A phenylalanine at the end of an alanine-rich helix marked the binding site on the target, a short-subunit dehydrogenase from Actinomycetes. Beside the helix lay a strand, and charged residues bordered both. Everything said here about binding, structures and outcomes alike, was computed rather than measured.

Target sequence: MTRPTALITGGAGGIGAATAVRLAARGHRVAIADIDAARGVELAERIGGLFLPADIASPEDNERTVAAAVAAFGRLDAVVLNAGVAGRCGFHDFSVAAYRETMAIDLDGAVYGMNACLPRLREQGGGSIAVVSSLAGLTPSPDPFYSAAKHALIGLVGSAALLYAADGVRVNAVCPGVTDTPLISAFRAELLGAGILAAEPDEIAACVEAVLESEGTGEAWVVQAGRPGTRVPRPDLPVAGVGAAGRHRPAGPPQP

Starting minibinder, 64 residues: MKFFIKMKDGLPDDDADSVDLDDLSPDARLIGTAKMDGKTIEIYENTDDDGNEVIVARVTPDDD

Predicted starting complex, target first:
Amino acid sequence: MTRPTALITGGAGGIGAATAVRLAARGHRVAIADIDAARGVELAERIGGLFLPADIASPEDNERTVAAAVAAFGRLDAVVLNAGVAGRCGFHDFSVAAYRETMAIDLDGAVYGMNACLPRLREQGGGSIAVVSSLAGLTPSPDPFYSAAKHALIGLVGSAALLYAADGVRVNAVCPGVTDTPLISAFRAELLGAGILAAEPDEIAACVEAVLESEGTGEAWVVQAGRPGTRVPRPDLPVAGVGAAGRHRPAGPPQP
Amino acid sequence: MKFFIKMKDGLPDDDADSVDLDDLSPDARLIGTAKMDGKTIEIYENTDDDGNEVIVARVTPDDD
């Protein structure tokens, strides 16, 4: 019996590292991809996994990383797209270069990761992708470009799920609240001073694992400090069509 | 990309595609290693005979 396999981007720290530890403990063969080679090699050695150096903002690095994980493991059962940064600017200190850097990592990196792995998962007959977005991808945030990128990830998850469901590929988002990781380091004191609770990375990783194992696709799950992850209800807004009366009924809960 | 290496006590794998140790060019670049399930996995970026860049996994039993 072969062990399940996983690839985690942004896997050398924070939520990614906690997820790598958790999946390895559950018997997965784990590859972690990250730009931080020192932390990545240390973690991979500790969990008996594979470290792959990668700049997630590079389409070529995403392709190389996926190819390497498949070469090492023979298949790819789970993919966690987790690399991300806080926004580098906002509207009061706007810089095109800083805006583009934010989008290149927080949005484009996930696009490139999906593009590298989705055809492979289809060819092998299925798989599960968890995209780490944010609570800021579902609700307003004072970090506008981070929030924009994280909102866009929810749309990408829904679209990829729709396109690949018939191939047995599931794509879901995990939307953490404030989490005690390097991502919040510049704002940590302000957040704690405001009484905002920060989740431990393992609390988020538990939700990622649950989402990877769930039967759903196209879903967004919220997880915050001290609470288990929960699915966010999706609005049912069917596209208006010709002769819609009686022709199609949106799926919904049973009537009493 | 085409890559598969299997090693079992010196016997070749019966899969259609495998990479012989002699197929690695001198320019192959090691990009990752792991020890898993009693084996050492080495991942190389290599160039095939047509000049394409390929990913090659070399899997060897842990020795001595």
């Amino acid at each position: 019996m072969t062990r399940p396999t996983a690839l985690i981007t942004g896997g050398a720290g924070g939520i990614g590292a906690a997820t790598a530890v958790r999946l390895a403990a559950r018997g997965h063969r784990v590859a972690i991809a990250d730009i931080d080679a020192a932390r990545g090699v240390e973690l991979a050695e500790r969990i008996g996994g594979l470290f792959l150096p990668a700049d997630i903002a590079s389409p070529e690095d995403n392709e190389r990383t996926v190819a390497a994980a498949v070469a090492a493991f023979g298949r790819l059962d789970a993919v966690v797209l987790n690399a991300g940064v806080a926004g580098r600017c906002g509207f009061h200190d706007f810089s095109v270069a800083a805006y583009r850097e934010t989008m290149a990592i927080d949005l484009d990196g996930a696009v490139y990761g999906m593009n590298a792995c989705l055809p492979r998962l289809r060819e092998q007959g299925g798989g599960s992708i968890a995209v780490v977005s944010s609570l800021a991808g579902l609700t307003p945030s004072p970090d506008p470009f981070y929030s924009a990128a994280k909102h866009a990830l929810i749309g990408l998850v829904g679209s990829a799920a729709l396109l690949y469901a018939a191939d047995g590929v599931r794509v879901n988002a995990v939307c953490p609240g404030v989490t005690d990781t390097p991502l919040i380091s510049a704002f940590r004191a302000e957040l704690l001073g405001a009484g905002i609770l920060a989740a431990e990375p393992d609390e988020i990783a538990a939700c990622v694992e649950a989402v990877l194992e769930s039967e759903g696709t196209g879903e967004a799950w919220v997880v915050q400090a001290g609470r288990p992850g929960t699915r966010v209800p999706r609005p049912d807004l069917p596209v208006a069509g010709v002769g819609a009366a009686g022709r199609h009924r949106p799926a919904g809960p049973p009537q009493p | 990309m085409k890559f598969f290496i299997k090693m079992k006590d010196g016997l070749p794998d019966d899969d259609a595609d495998s990479v012989d140790l002699d197929d690695l060019s001198p320019d192959a670049r090691l990009i990752g290693t792991a020890k898993m399930d009693g084996k050492t996995i080495e991942i190389y970026e290599n160039t095939d005979d047509d000049g394409n860049e390929v990913i090659v996994a070399r899997v060897t039993p842990d020795d001595d």

In the starting model, binder Ile41, Ile43, Ile55 and Ala57 covered the target's helical alanines 67, 68, 71 and 72. Binder Ala34 rested on target Leu50, and binder Met36 reached the phenylalanine, Phe73. Each step mutated the baseline, the best design up to that point.

## Step 1: Thr33Phe

Thr33Phe was disfavored by the calculation. The threonine, in the binder's first strand, had only grazed target Gly49, Leu50 and Phe51, and with phenylalanine no reliable complex emerged. The ring may have been too bulky to lie beside the target strand.

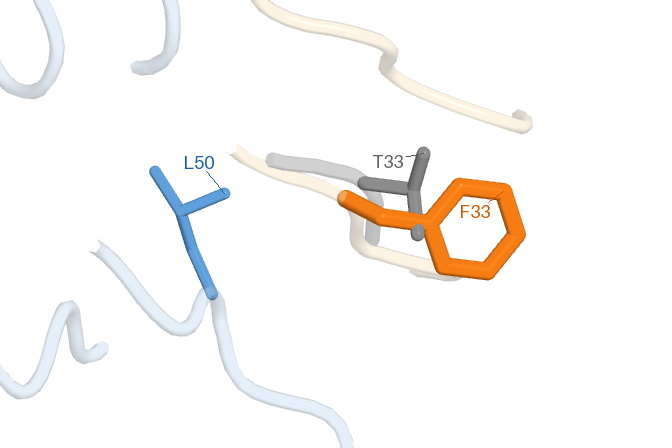
Thr33Phe near target Leu50, with the old side chain gray, the new one orange and target residues blue. In every panel, a dashed line is a polar contact in that particular model; the text goes by what most predictions agree on, which may be fewer bonds.

## Step 2: Asp13Phe

The calculation favored Asp13Phe, which entered the baseline. This binder loop aspartate had no steady partner, whereas phenylalanine lay against target Arg29 and Phe73, plausibly burying nonpolar surface. Elsewhere, binder Ile5 reached target Arg120, and binder Phe3 left target Ala67.

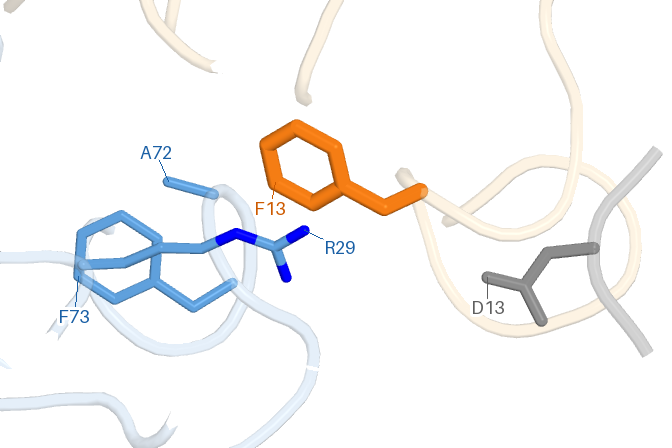
Asp13Phe with target Arg29, Ala72 and Phe73, the old binder laid onto the new pose.

## Step 3: Ile41Asn

With Ile41Asn, the design was expected to be a much weaker binder. Isoleucine in the second strand had covered target Ala72, and the variant could not be placed with confidence. A polar amide was probably a poor partner for a methyl group.

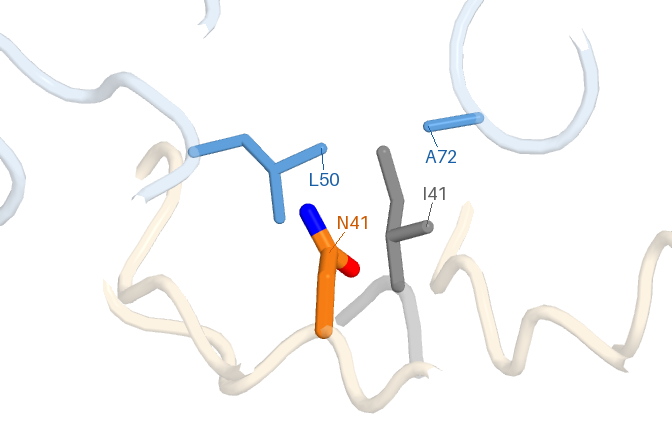
Ile41Asn beside target Leu50 and Ala72.

## Step 4: Pro12Asp

Pro12Asp was disfavored by the calculation and dropped. The binder's loop proline had lightly brushed target Ala71, Ala72 and Gly74, while aspartate left the binding mode uncertain. Proline restricts the backbone, so it may have mattered for the loop's shape.

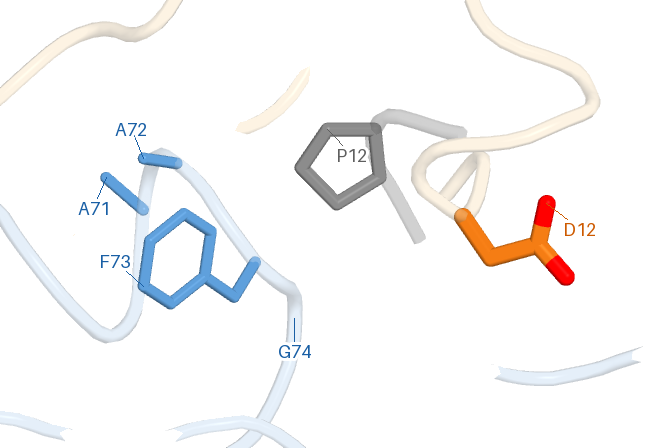
Pro12Asp near target Ala71, Ala72, Phe73 and Gly74.

## Step 5: Met36Val

The calculation strongly disfavored Met36Val. From the first strand, methionine had touched target Arg29, Gly49 and Phe73, but valine yielded no dependable pose. A short, branched side chain presumably could not span that patch.

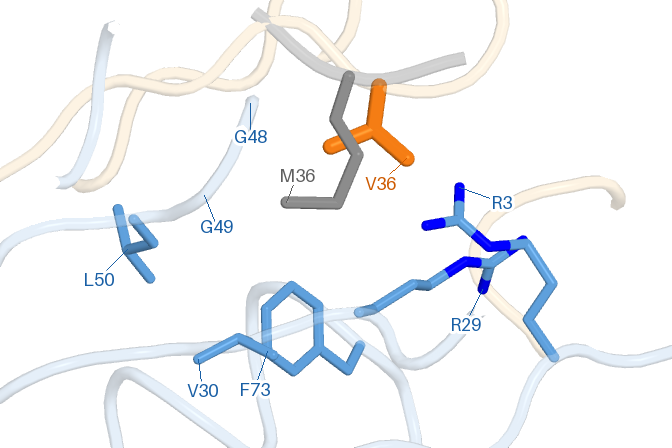
Met36Val among target residues including Arg29, Gly49 and Phe73.

## Step 6: Ile5Val

Ile5Val left predicted binding about unchanged, and the baseline kept isoleucine. This binder loop residue had contacted target Ala67, Val70, Ala71 and Arg120, whereas valine retained only the alanines. The contacts with Val70 and Arg120 apparently added little.

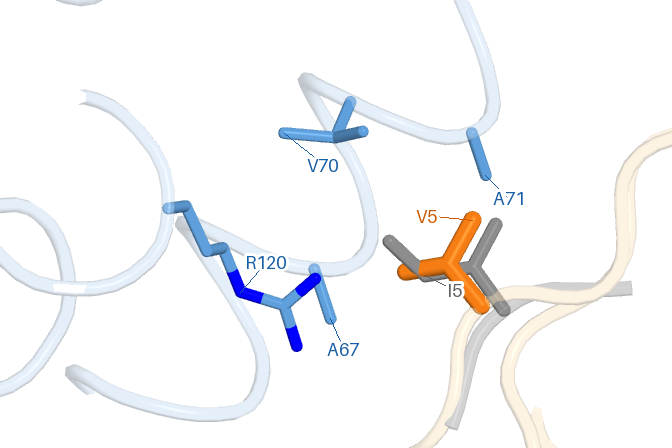
Ile5Val with target Ala67, Val70, Ala71 and Arg120.

## Step 7: Ala34Tyr

Ala34Tyr was expected to give a far weaker binder. The first-strand alanine had sat against target Leu50, and no convincing complex formed with tyrosine. The chains likely approached too closely here to admit a ring.

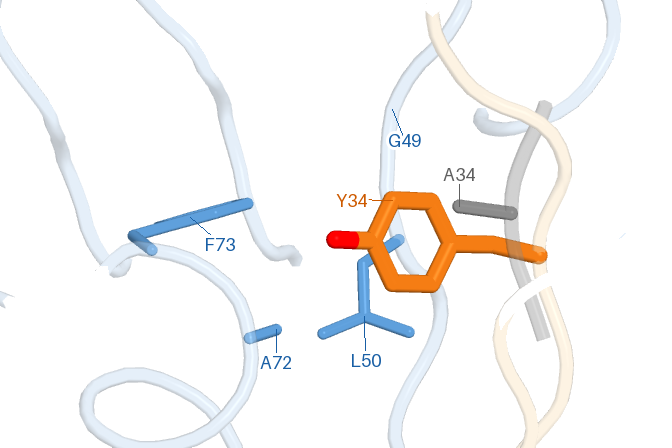
Ala34Tyr with target Gly49, Leu50, Ala72 and Phe73.

## Step 8: Asp14Ala

Asp14Ala was strongly favored by the calculation and joined Asp13Phe in the baseline. Where the loop aspartate had made no lasting contact, alanine formed a backbone-to-backbone hydrogen bond with target Ala72. Binder Phe13 gained a similar bond to target Ala71, while binder Met7 and Pro12 settled on target Ala71 and Phe73, respectively.

Binder Phe3 lost its contacts with target Glu60 and Arg120, and binder Ile5 left target Ala67. A small, uncharged side chain seemingly let the loop close onto the helix end, where exposed carbonyls can accept hydrogen bonds and tend to repel a carboxylate.

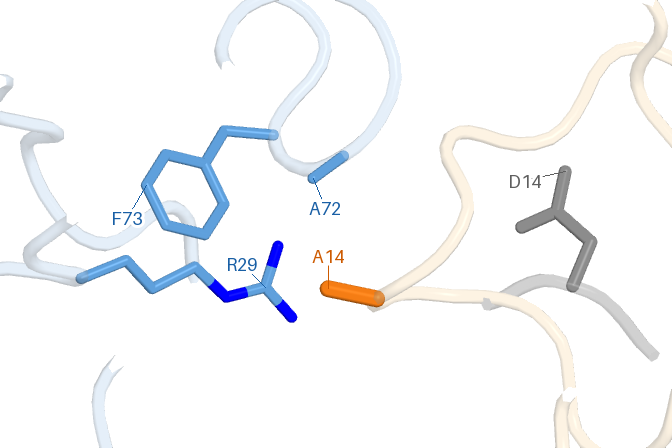
Asp14Ala with target Arg29, Ala72 and Phe73, the old binder laid onto the new pose.

## Step 9: Lys35Ile

Lys35Ile produced what was expected to be a much weaker binder. The first-strand lysine had lain against target Glu45, and the isoleucine variant had no trustworthy pose. Losing a long, positive side chain beside that acid may have been responsible.

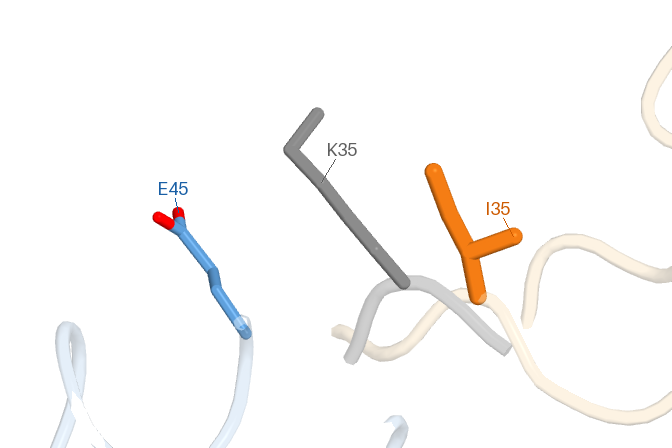
Lys35Ile beside target Glu45.

## Step 10: Ala34Trp

The calculation heavily disfavored Ala34Trp. Alanine's fit against target Leu50 gave way to a complex that could not be reliably modelled. As with tyrosine, crowding was the likely cause.

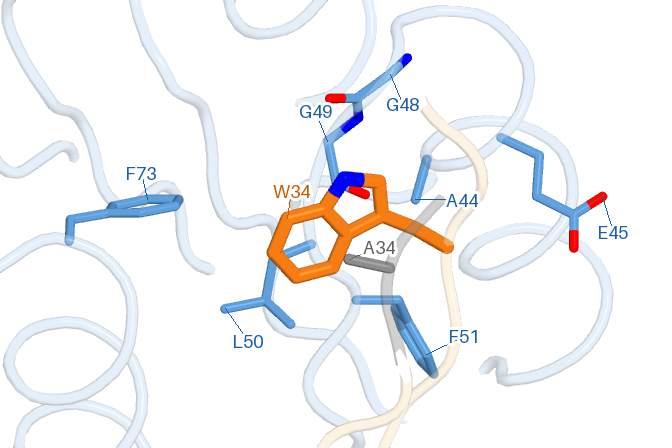
Ala34Trp laid onto the earlier design's pose, with target residues including Gly49, Leu50 and Phe51.

## Step 11: Glu53Lys

Glu53Lys was expected to make a stronger binder and was carried forward. Neither side chain at this third-strand position touched the target consistently. Binder Phe3 regained target Glu60 and binder Ile55 met target Ala68, while binder Glu45 lost its packing against target Arg64. The contacts did not clearly explain the gain, though a positive charge might have suited the region of target Glu60.

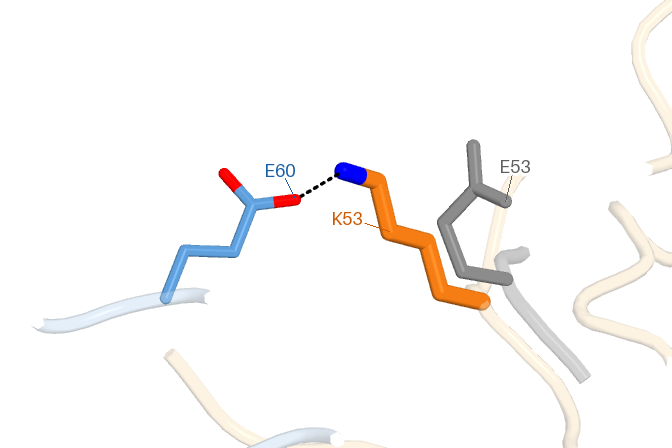
Glu53Lys with target Glu60.

## Step 12: Ala14Val

Ala14Val was strongly disfavored by the calculation. Valine lost the backbone bond to target Ala72 and merely skimmed the helix end. The contacts that binder Met7, Pro12 and Phe13 had gained in step 8 vanished, although binder Phe3 and Ile5 picked up others. Even modest branching appeared to unseat the loop.

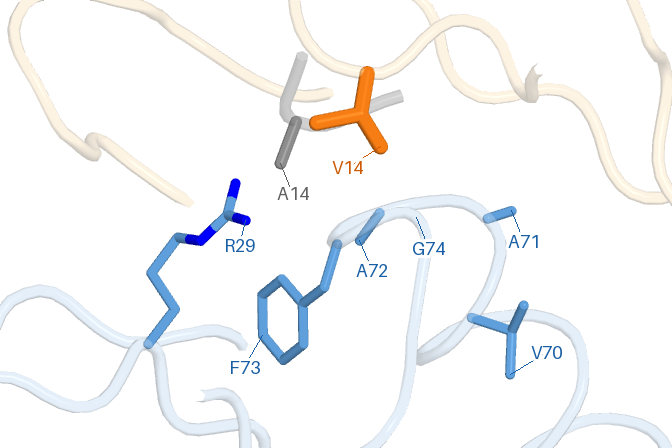
Ala14Val with target residues including Ala71, Ala72 and Phe73, the old binder laid onto the new pose.

## Step 13: Phe13Met

Phe13Met was expected to be a far weaker binder. By now the binder's phenylalanine lay on target Ala71 and Ala72 and bonded to their backbone, and methionine did the same. Binder Lys35 left target Glu45, and binder Ile5 gained target Val70. These small differences did not account for so large a drop.

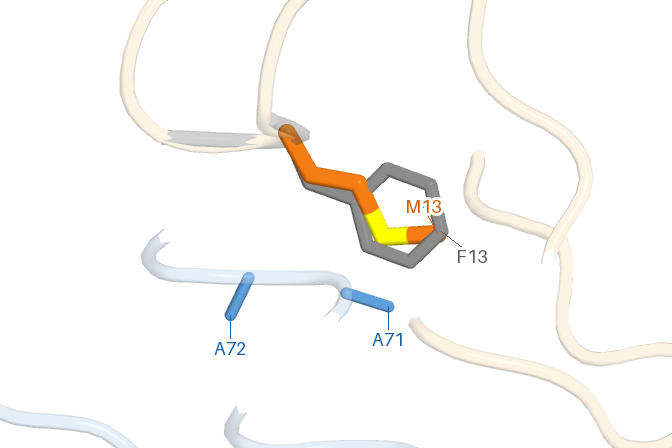
Phe13Met beside target Ala71 and Ala72.

## Step 14: Ala14Trp

The calculation sharply disfavored Ala14Trp. Tryptophan gave up the bond to target Ala72 without finding a stable partner, and the other contacts changed just as they had with valine. This again suggested that the seated loop had little room at this position.

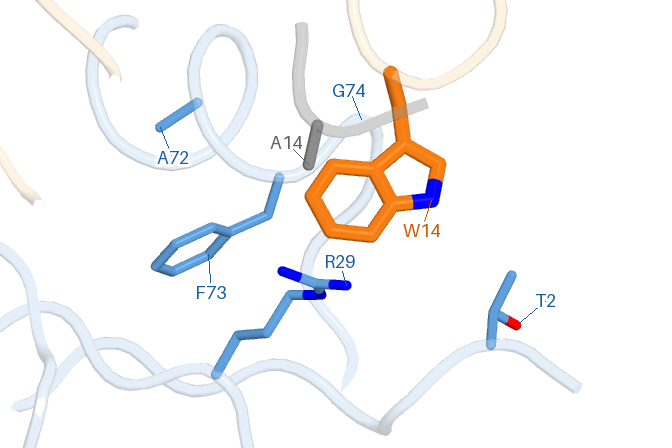
Ala14Trp with target residues including Arg29, Ala72 and Phe73, the old binder laid onto the new pose.

## Step 15: Pro12Arg

After Pro12Arg, a much weaker binder was expected. Proline had rested on target Phe73 and Gly74, but arginine held no steady contact and the pose shifted. Binder Met7 and Phe13 lost target Ala71, despite new contacts for binder Ile5, Met36 and Ile41. Since either charge was disfavored here, the loss of proline itself was the likelier cause.

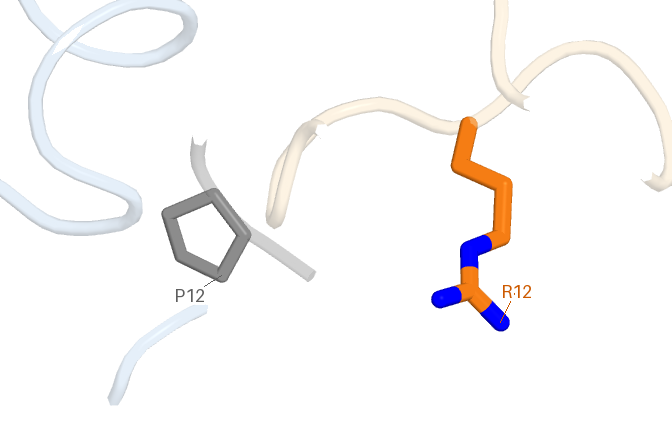
Pro12Arg, the old binder laid onto the new pose, with no target residue close enough to draw.

## Step 16: Phe3Ile

Phe3Ile was strongly disfavored by the calculation. Near the binder's N terminus, the ring had stretched across target Glu60, Glu63 and Arg64, whereas isoleucine touched Arg64 and Ala67. Binder Ile5 and Met36 gained contacts, but binder Phe13 lost its backbone bonds to target Ala71 and Ala72. The ring may have helped align the binder along the helix.

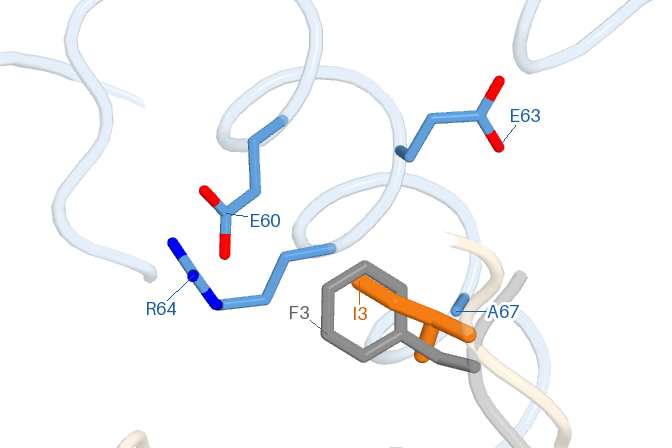
Phe3Ile with target Glu60, Glu63, Arg64 and Ala67.

## What the predictions favored

The best design carried Asp13Phe, Asp14Ala and Glu53Lys, and was expected to be a much stronger binder than the starting design.

Final sequence: MKFFIKMKDGLPFADADSVDLDDLSPDARLIGTAKMDGKTIEIYENTDDDGNKVIVARVTPDDD

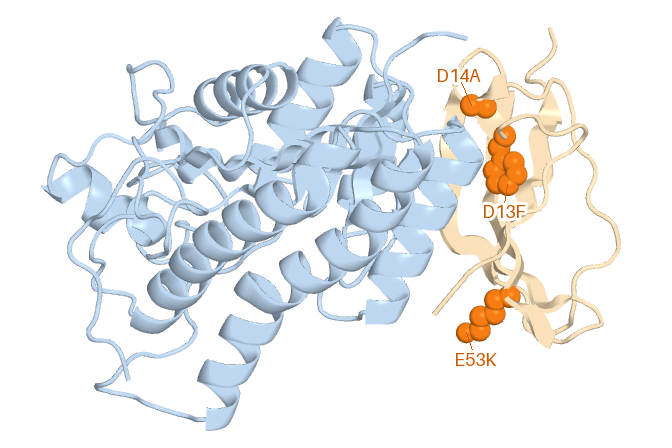
The whole final complex, target pale blue and binder pale orange, with side chains that differ from the start as orange spheres.

The final interface was predicted with confidence. At the target's helix end, the predictions favored a close-fitting binder loop: proline at 12 against target Phe73 and Gly74, phenylalanine at 13, and a small, neutral alanine at 14, with backbone bonds to target Ala71 and Ala72. Toward the other end of the helix, they preferred an aromatic ring at binder position 3.

Along the target strand, they favored compact residues in binder Thr33, backbone-bonded to target Phe51, and binder Ala34, against target Leu50. Longer side chains suited binder Lys35, beside target Glu45, and binder Met36, against target Phe73. Hydrophobic Ile41 and positive Lys53 were also preferred in the binder, although neither made a steady contact in the final model.

The binder changes to avoid, by these predictions, were rings at 33 or 34, bulk or an acid at 14, a charged replacement for Pro12, a polar amide at 41, branched aliphatic residues at 35 or 36, and loss of the ring at 3 or 13.